The target was a CUB domain of human cubilin.

Target sequence: CGGFLRTGDAPVFLFSPGWPDSYSNRVDCTWLIQAPDSTVELNILSLDIESHRTCAYDSLVIRDGDNNLAQQLAVLCGREIPGPIRSTGEYMFIRFTSDSSVTRAGFNASFHKS

Starting nanobody (VHH), numbered sequentially along the chain: EVQLLESGGGEVQPGGSLRLSCAASGFSVSDYPMSWYRQAPGKQREWVSIILINGMTAYAESVKGRFTISRDNAKNTLYLQMSSLRAEDTAVYYCARNDWRGFYLRPYTNVAYWGQGTLVTVKP

A model of the two together, with the target as the first chain:
């Protein structure tokens, strides 16, 4: 699950596995987003991920760069939808992981070049 | 057999309104993401709006606030309510059922079925 996706003039939509139904346990999905010669804006449209104070169980992690070591822009769980998330360069790295128990509806989001 | 049949196009003054309909057969409009697209003369087809399976909607920036996508599950019909129309909105409008893989949807490439189109002309 996941993929390498480029922006265009229209938004592209991302979904947790099984959305709008619940995601499975032990998933690990990665999206790499490229906005050639631009930056990426990500908008979370719905969010329902297993809640935890530090998102230690299930999480949606957004990073400013092209890999899993890039600086974190956000770490999301629960139901509170953040404002728009923007990269500083042409790449945004997105990773969704779930642990061994408790699943929710997950998330959907859109991205476009900004 | 999947079929999508658009109607409601015509000529309208600037600032006017039109409602486009897309009668679907061979599937339920509630089971798939569905979109409207348009193609102006000499231009590439562009995405206009989408309604997702859970009813959430999204719009191209050029139509946001003026167009509303909706569906009627009992009539198995998709709608596009257009208001505050401008000359730039003149195009053939297409209804589409999107193809989705459960992880992402690209509006321009993830279309499974197209309608035949209905012409909207906004007089200069």
């Amino acid at each position: 699950c996941g993929g390498f996706l480029r922006t265009g003039d229209a938004p592209v939509f991302l979904f947790s596995p099984g959305w709008p139904d619940s995601y499975s346990n032990r998933v690990d999905c990665t999206w790499l987003i490229q906005a050639p010669d631009s930056t990426v804006e990500l908008n979370i449209l719905s969010l329902d991920i297993e809640s935890h104070r530090t998102c230690a169980y299930d999480s949606l992690v957004i990073r400013d760069g092209d890999n899993n070591l890039a600086q974190q822009l956000a770490v999301l769980c629960g139901r509170e939808i953040p404002g728009p998330i923007r990269s500083t360069g042409e790449y945004m790295f997105i990773r969704f992981t779930s642990d061994s128990s408790v699943t929710r509806a997950g998330f959907n989001a859109s991205f476009h070049k900004s | 057999e999947v079929q999508l049949l658009e109607s409601g196009g015509g000529e309208v003054q600037p600032g006017g309104s039109l409602r486009l309909s897309c009668a679907a057969s061979g599937f339920s409009v509630s089971d798939y993401p569905m979109s409207w697209y348009r193609q102006a003369p000499g231009k590439q087809r562009e995405w206009v709006s989408i309604i997702l399976i859970n009813g959430m909607t999204a719009y191209a920036e050029s139509v946001k606030g003026r167009f509303t996508i909706s569906r009627d599950n009992a009539k198995n019909t998709l709608y596009l309510q257009m208001s505050s129309l401008r000359a730039e909105d003149t195009a053939v409008y297409y209804c589409a059922r999107n193809d989705w893989r459960g992880f992402y949807l690209r509006p321009y490439t993830n279309v499974a079925y197209w309608g035949q189109g209905t012409l909207v002309t906004v007089k200069p």

All structures and binding effects described here were computed, and none was measured.

Step 1 put L105D into the binder's CDR3 and gave a large predicted loss. L105 had rested against target F13 and F15 and made a backbone hydrogen bond with F13. The variant could not be placed reliably, probably because a short, charged aspartate is costly to bury between aromatic rings. The starting design remained the current lead.

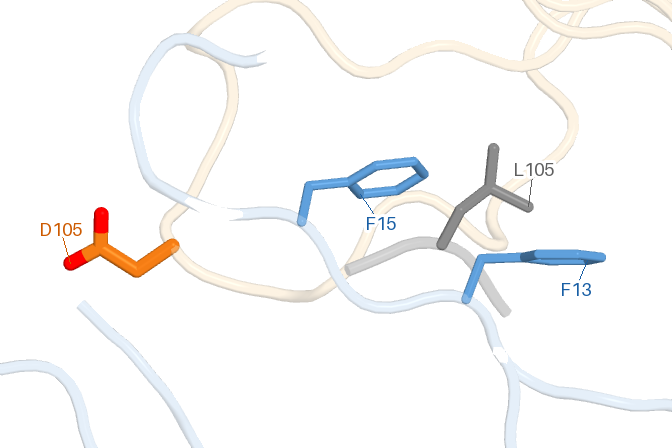
Binder L105D overlaid on the earlier pose beside target F13 and F15, with the old side chain gray, the new one orange and target residues blue. Only one of the repeated predictions is pictured each time, with dashes for its possible hydrogen bonds; the text follows the consensus of the predictions, so the two can differ.

Step 2 tried L105W, which was expected to hurt. No dependable pose emerged to replace the leucine's contacts with target F13 and F15. Tryptophan is also hydrophobic, so size and shape seemed to matter here too.

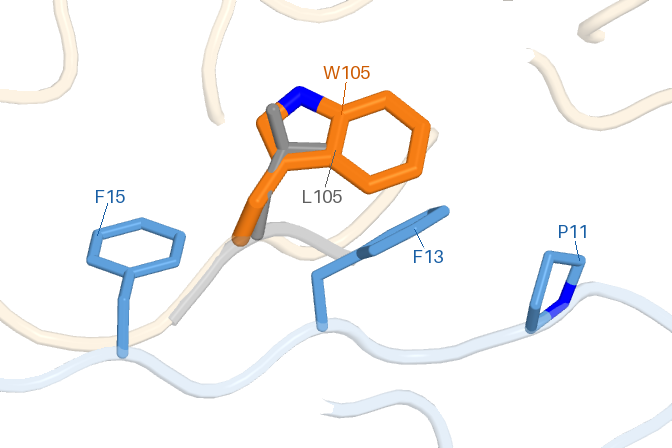
Binder L105W beside target P11, F13 and F15.

Step 3 combined N54W in CDR2 with W100M in CDR3 and was predicted to destabilize the complex greatly. Both original residues had touched target W19, and W100 also lay against target F15. Shifting bulk between the loops may have spoiled that fit, but the variant's pose was uncertain and neither mutation could be singled out.

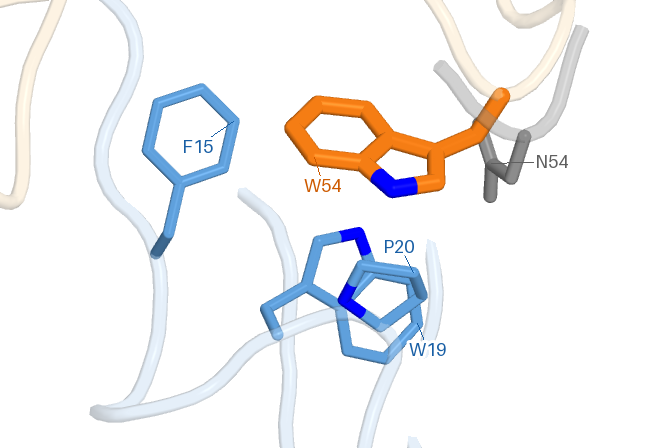
Binder N54W near target F15, W19 and P20.

In step 4, Y108I was predicted to bind more weakly. The CDR3 tyrosine had covered A10 in a target loop. A shorter, branched side chain may not reach that small residue as a flat ring can, though the model was too uncertain to show it.

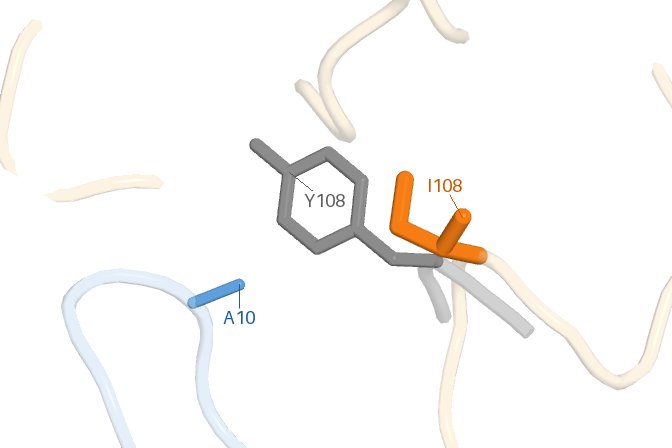
Binder Y108I next to target A10.

Step 5, A58G with F103L, brought a large predicted loss. A58 in CDR2 had touched target F13, while F103 in CDR3 lay against target C1 and P17 and shared a backbone hydrogen bond with target F15. Both mutations removed nonpolar surface, but without a reliable pose their separate effects stayed unknown.

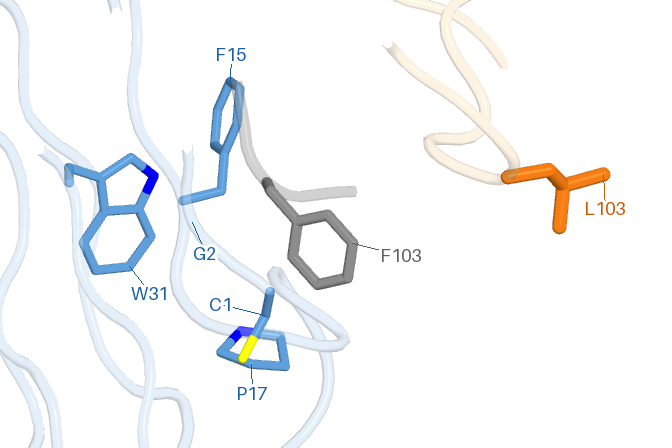
Binder F103L overlaid on the earlier pose, near target C1, F15 and P17.

Step 6 paired G102D with Y104P and was predicted to be very harmful. G102 had only grazed target F15 and S16, and Y104 had leaned on target L5. The variant's placement was unclear. Proline removed the ring and may have distorted the CDR3 backbone between its hydrogen bonds to the target, although the added charge could also have contributed.

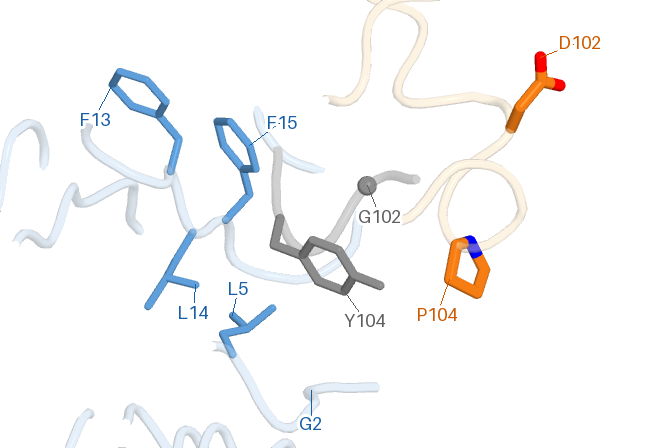
Binder Y104P and G102D overlaid on the earlier pose, near target G2, L5, L14 and F15.

P107Y, in step 7, was expected to hurt badly. The proline had fitted against target P11 and F13, and the tyrosine variant found no convincing pose. A compact ring that restrains the backbone probably suited this part of CDR3 better than a long aromatic side chain.

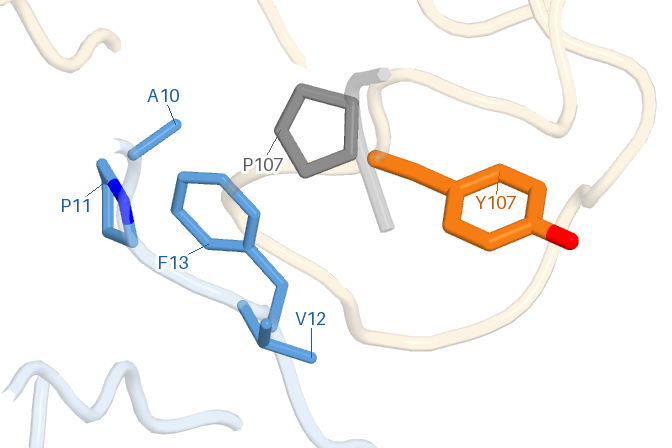
Binder P107Y overlaid on the earlier pose, beside target A10, P11, V12 and F13.

Step 8 made Y104V and L105Y together, and the variant was predicted to bind much more weakly. It shrank the residue facing target L5 and enlarged the one facing target F13 and F15. The new contacts could not be trusted, but the result was consistent with step 2, where binder position 105 also received a large ring.

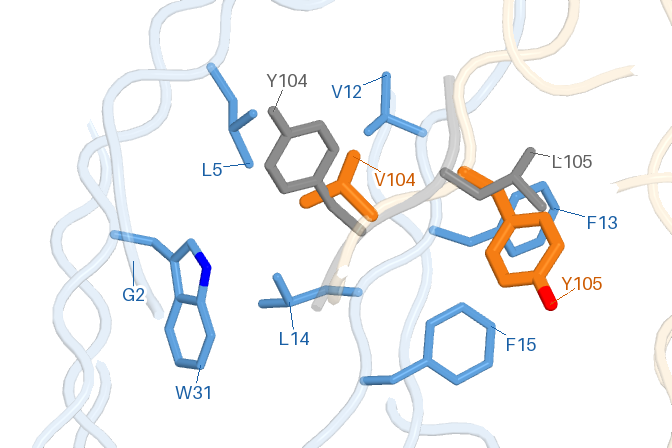
Binder L105Y and Y104V near target L5, F13, L14 and F15.

Step 9 combined A58F with F103G for a predicted gain. F58 kept the alanine's contact with target F13 and also reached target L45. G103 gave up the packing on target C1 and P17 but retained the backbone hydrogen bond with F15, which needs no side chain. Elsewhere, binder L52 moved from target W19 to F13, and binder P107 left F13. Either the wider hydrophobic contact or a freer CDR3 could have been responsible. This variant became the current lead.

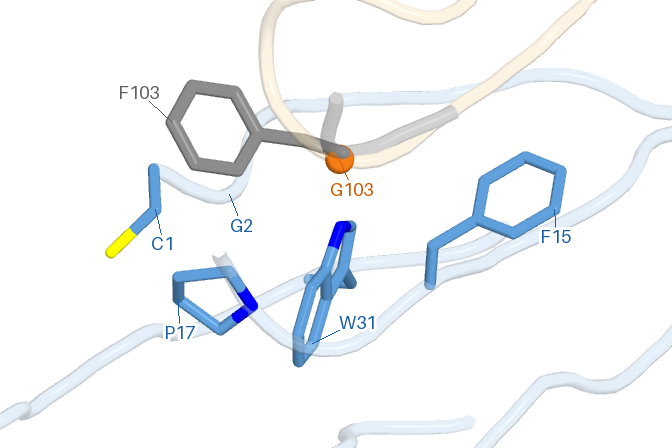
Binder F103G near target C1, F15, P17 and W31.

In step 10, F58W with Y108L was predicted to destabilize the complex severely, and no clear pose resulted. Tryptophan may have been too large for the phenylalanine's place on target F13 and L45. The variant also lost the tyrosine over target A10, whose replacement had already been unfavorable in step 4.

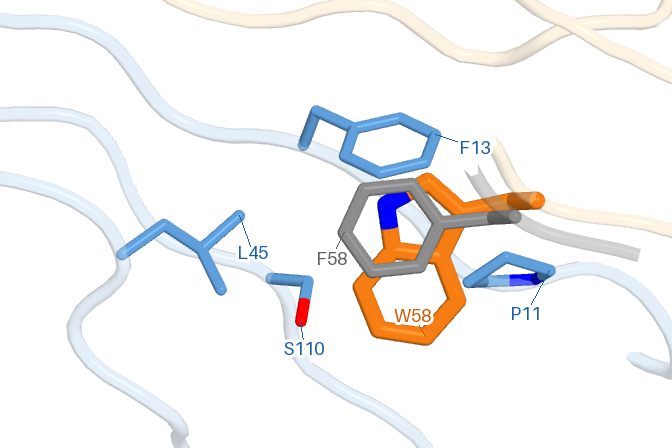
Binder F58W among target P11, F13, L45 and S110.

Step 11 introduced W100I, which was predicted to bind more tightly. In the current lead, W100 had touched target F15 and donated a hydrogen bond to the backbone of target W19. Isoleucine kept only the F15 contact, but binder G102 gained backbone hydrogen bonds to target G2 and W31. The smaller side chain may have let CDR3 settle closer to the target. The mutation was carried forward.

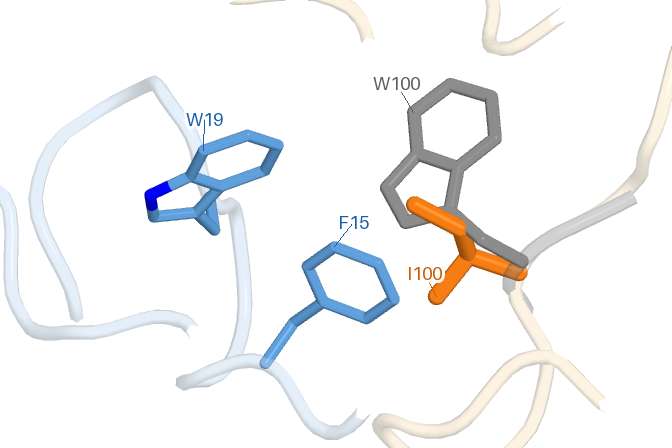
Binder W100I beside target F15 and W19.

Step 12, M56F with G103W, gave a large predicted loss. F56 touched target L45, as the methionine had. W103 kept the backbone bond with target F15 and spread across target G2, G3, L5, L14 and W31. However, binder G102 lost its hydrogen bonds to target G2 and W31, and framework W47 left target A10. The new tryptophan may have pushed the neighboring backbone aside, although a cost from F56 could not be excluded.

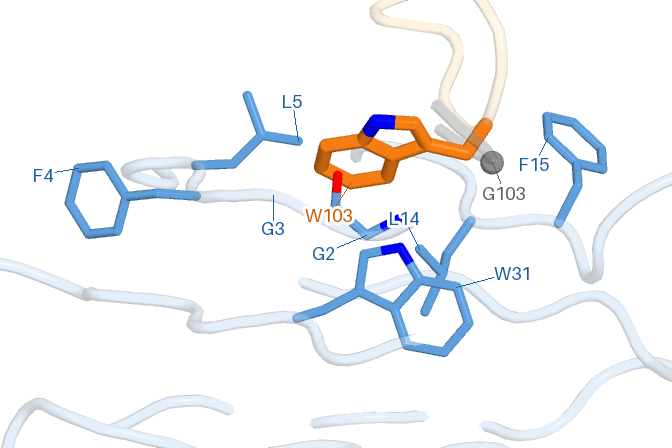
Binder G103W among target G2, G3, L5, L14, F15 and W31.

Step 13 placed M56N and F58V in CDR2 and was predicted to stabilize the complex greatly. N56 still touched target L45 and added a hydrogen bond to target N108, while V58 kept the contacts with target F13 and L45. Binder N54 gained a hydrogen bond to target S46, binder R106 gained one to the backbone of target R6, and binder I100 reached target W19. Some contacts went: binder W47 with target A10, binder L52 with target F13, and binder G102 with target G2. Smaller side chains plausibly let CDR2 meet the polar residues beside the hydrophobic patch, though neither mutation was tested alone. Both passed into the current lead.

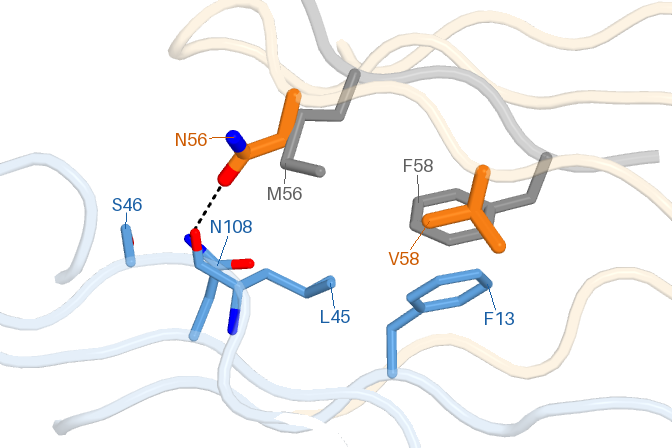
Binder F58V and M56N beside target F13, L45, S46 and N108.

I50L, in step 14, was predicted to be harmful. Either side chain at this CDR2 position touched target F13, but with leucine the hydrogen bond from binder N56 to target N108 disappeared. Moving the branch point away from the backbone may have nudged the loop out of alignment.

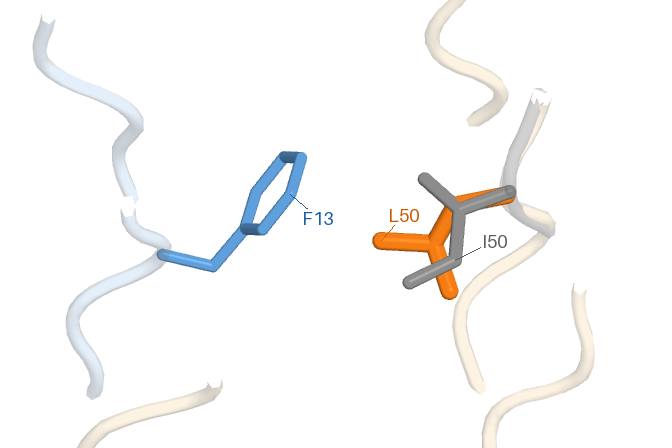
Binder I50L next to target F13.

Step 15 joined N54M to L105M and was expected to hurt considerably. M54 stayed on target W19 but could not reproduce the asparagine's hydrogen bond to target S46. M105 kept its packing and backbone bond with target F13 but lost F15. Binder I53 also came away from target W19 and P20, and binder N56 lost its bond to target N108, suggesting a broader loosening of CDR2.

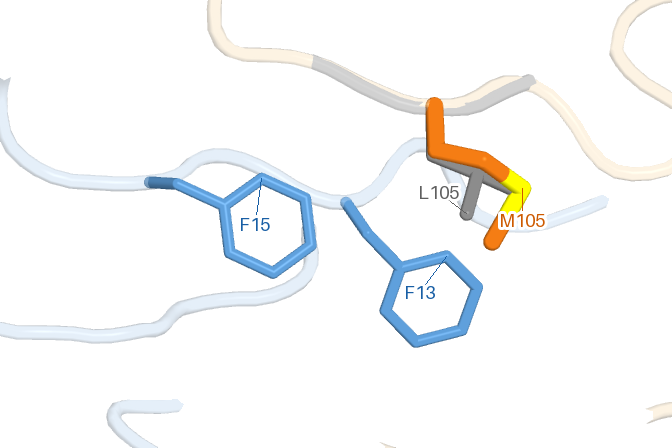
Binder L105M beside target F13 and F15.

With Y104D in step 16, the design was predicted to bind far more weakly. The tyrosine had covered target L5 and L14, and the aspartate variant had no trustworthy pose. As in step 1, the likely problem was a carboxylate facing a nonpolar surface.

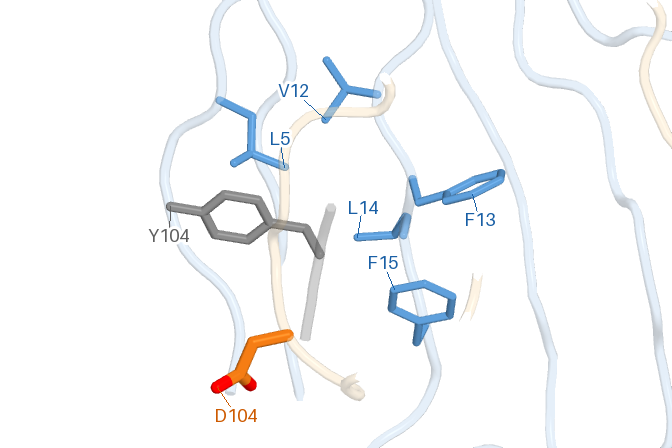
Binder Y104D near target L5, V12 and L14.

Step 17, R106S, produced a predicted loss. Serine still touched target V12, but the arginine's hydrogen bond to the backbone of target R6 was gone. The shorter side chain presumably could not span that distance.

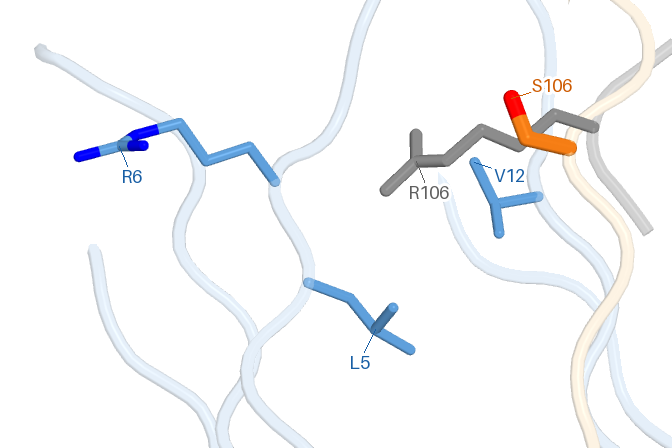
Binder R106S near target L5, R6 and V12.

Step 18 tested I50V, which was predicted to be harmless but to offer no clear advantage. Valine kept the contact with target F13. Binder W47 regained target A10 and binder Y108 reached target D9, while binder R106 lost its bond to target R6. Unlike leucine, valine branches next to the backbone as isoleucine does, which may explain the tolerance. The current lead kept I50.

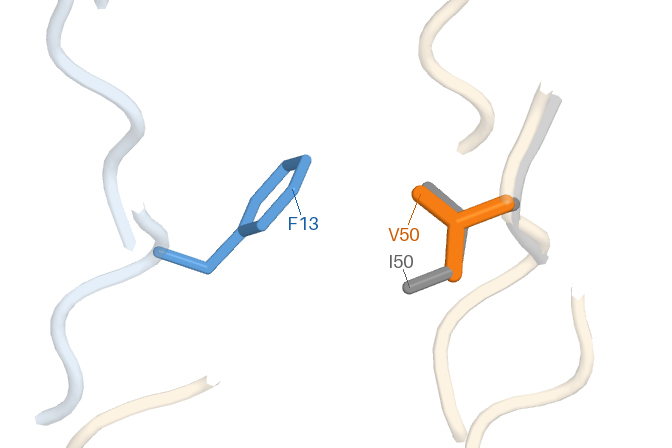
Binder I50V next to target F13.

In step 19, L105M alone was predicted to destabilize the complex. Methionine retained the backbone bond with target F13 and the packing on F13 and F15, so the contacts did not explain the result. The loss was smaller than in step 15, suggesting that N54M had added a cost there.

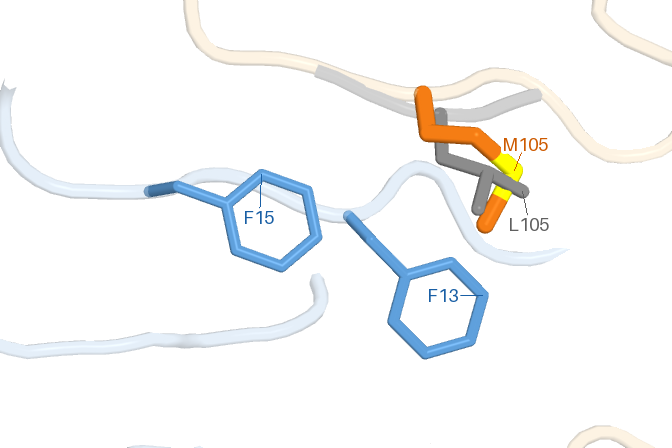
Binder L105M with target F13 and F15.

The best design overall was the one from step 13. It differed from the start by M56N, A58V, W100I and F103G, had a confidently modelled interface, and was predicted to bind much more tightly.

Its sequence: EVQLLESGGGEVQPGGSLRLSCAASGFSVSDYPMSWYRQAPGKQREWVSIILINGNTVYAESVKGRFTISRDNAKNTLYLQMSSLRAEDTAVYYCARNDIRGGYLRPYTNVAYWGQGTLVTVKP

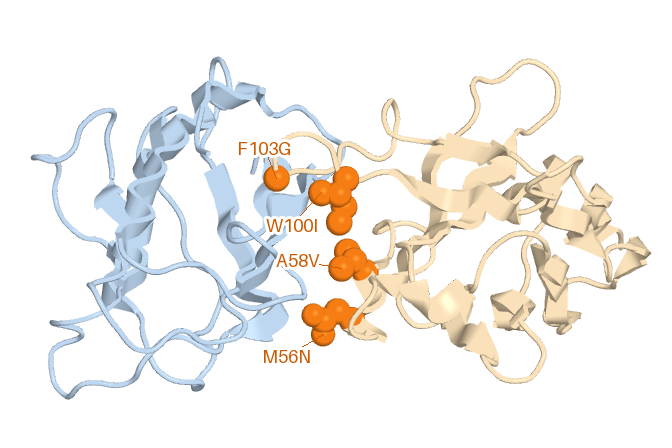
The whole final complex, with the target pale blue, the binder pale orange and the side chains that differ from the start as orange spheres.

The predictions favored a binder whose CDR3 backbone, at positions 103 and 105, paired with the target strand carrying F13 and F15. Along that stretch they preferred leucine at 105 against both target rings, tyrosine at 104 over target L5 and L14, and a long hydrogen-bond donor, arginine, at 106. Binder P107 and Y108 covered target F13 and A10, and no variant replacing either held up. Isoleucine was preferred to tryptophan at 100, and glycine sufficed at 103.

In CDR2, the predictions favored compact hydrophobic residues around target F13 and L45: isoleucine or valine at 50, and valine at 58 in combination with N56. Asparagines at 54 and 56 supplied hydrogen bonds to target S46 and N108. The models argued against aspartate at binder 104 or 105, large rings at 105 or 107, and even the conservative swaps I50L and L105M. Extra bulk was seldom expected to help, so a close fit that preserved the hydrogen bonds appeared to matter more than the amount of surface covered.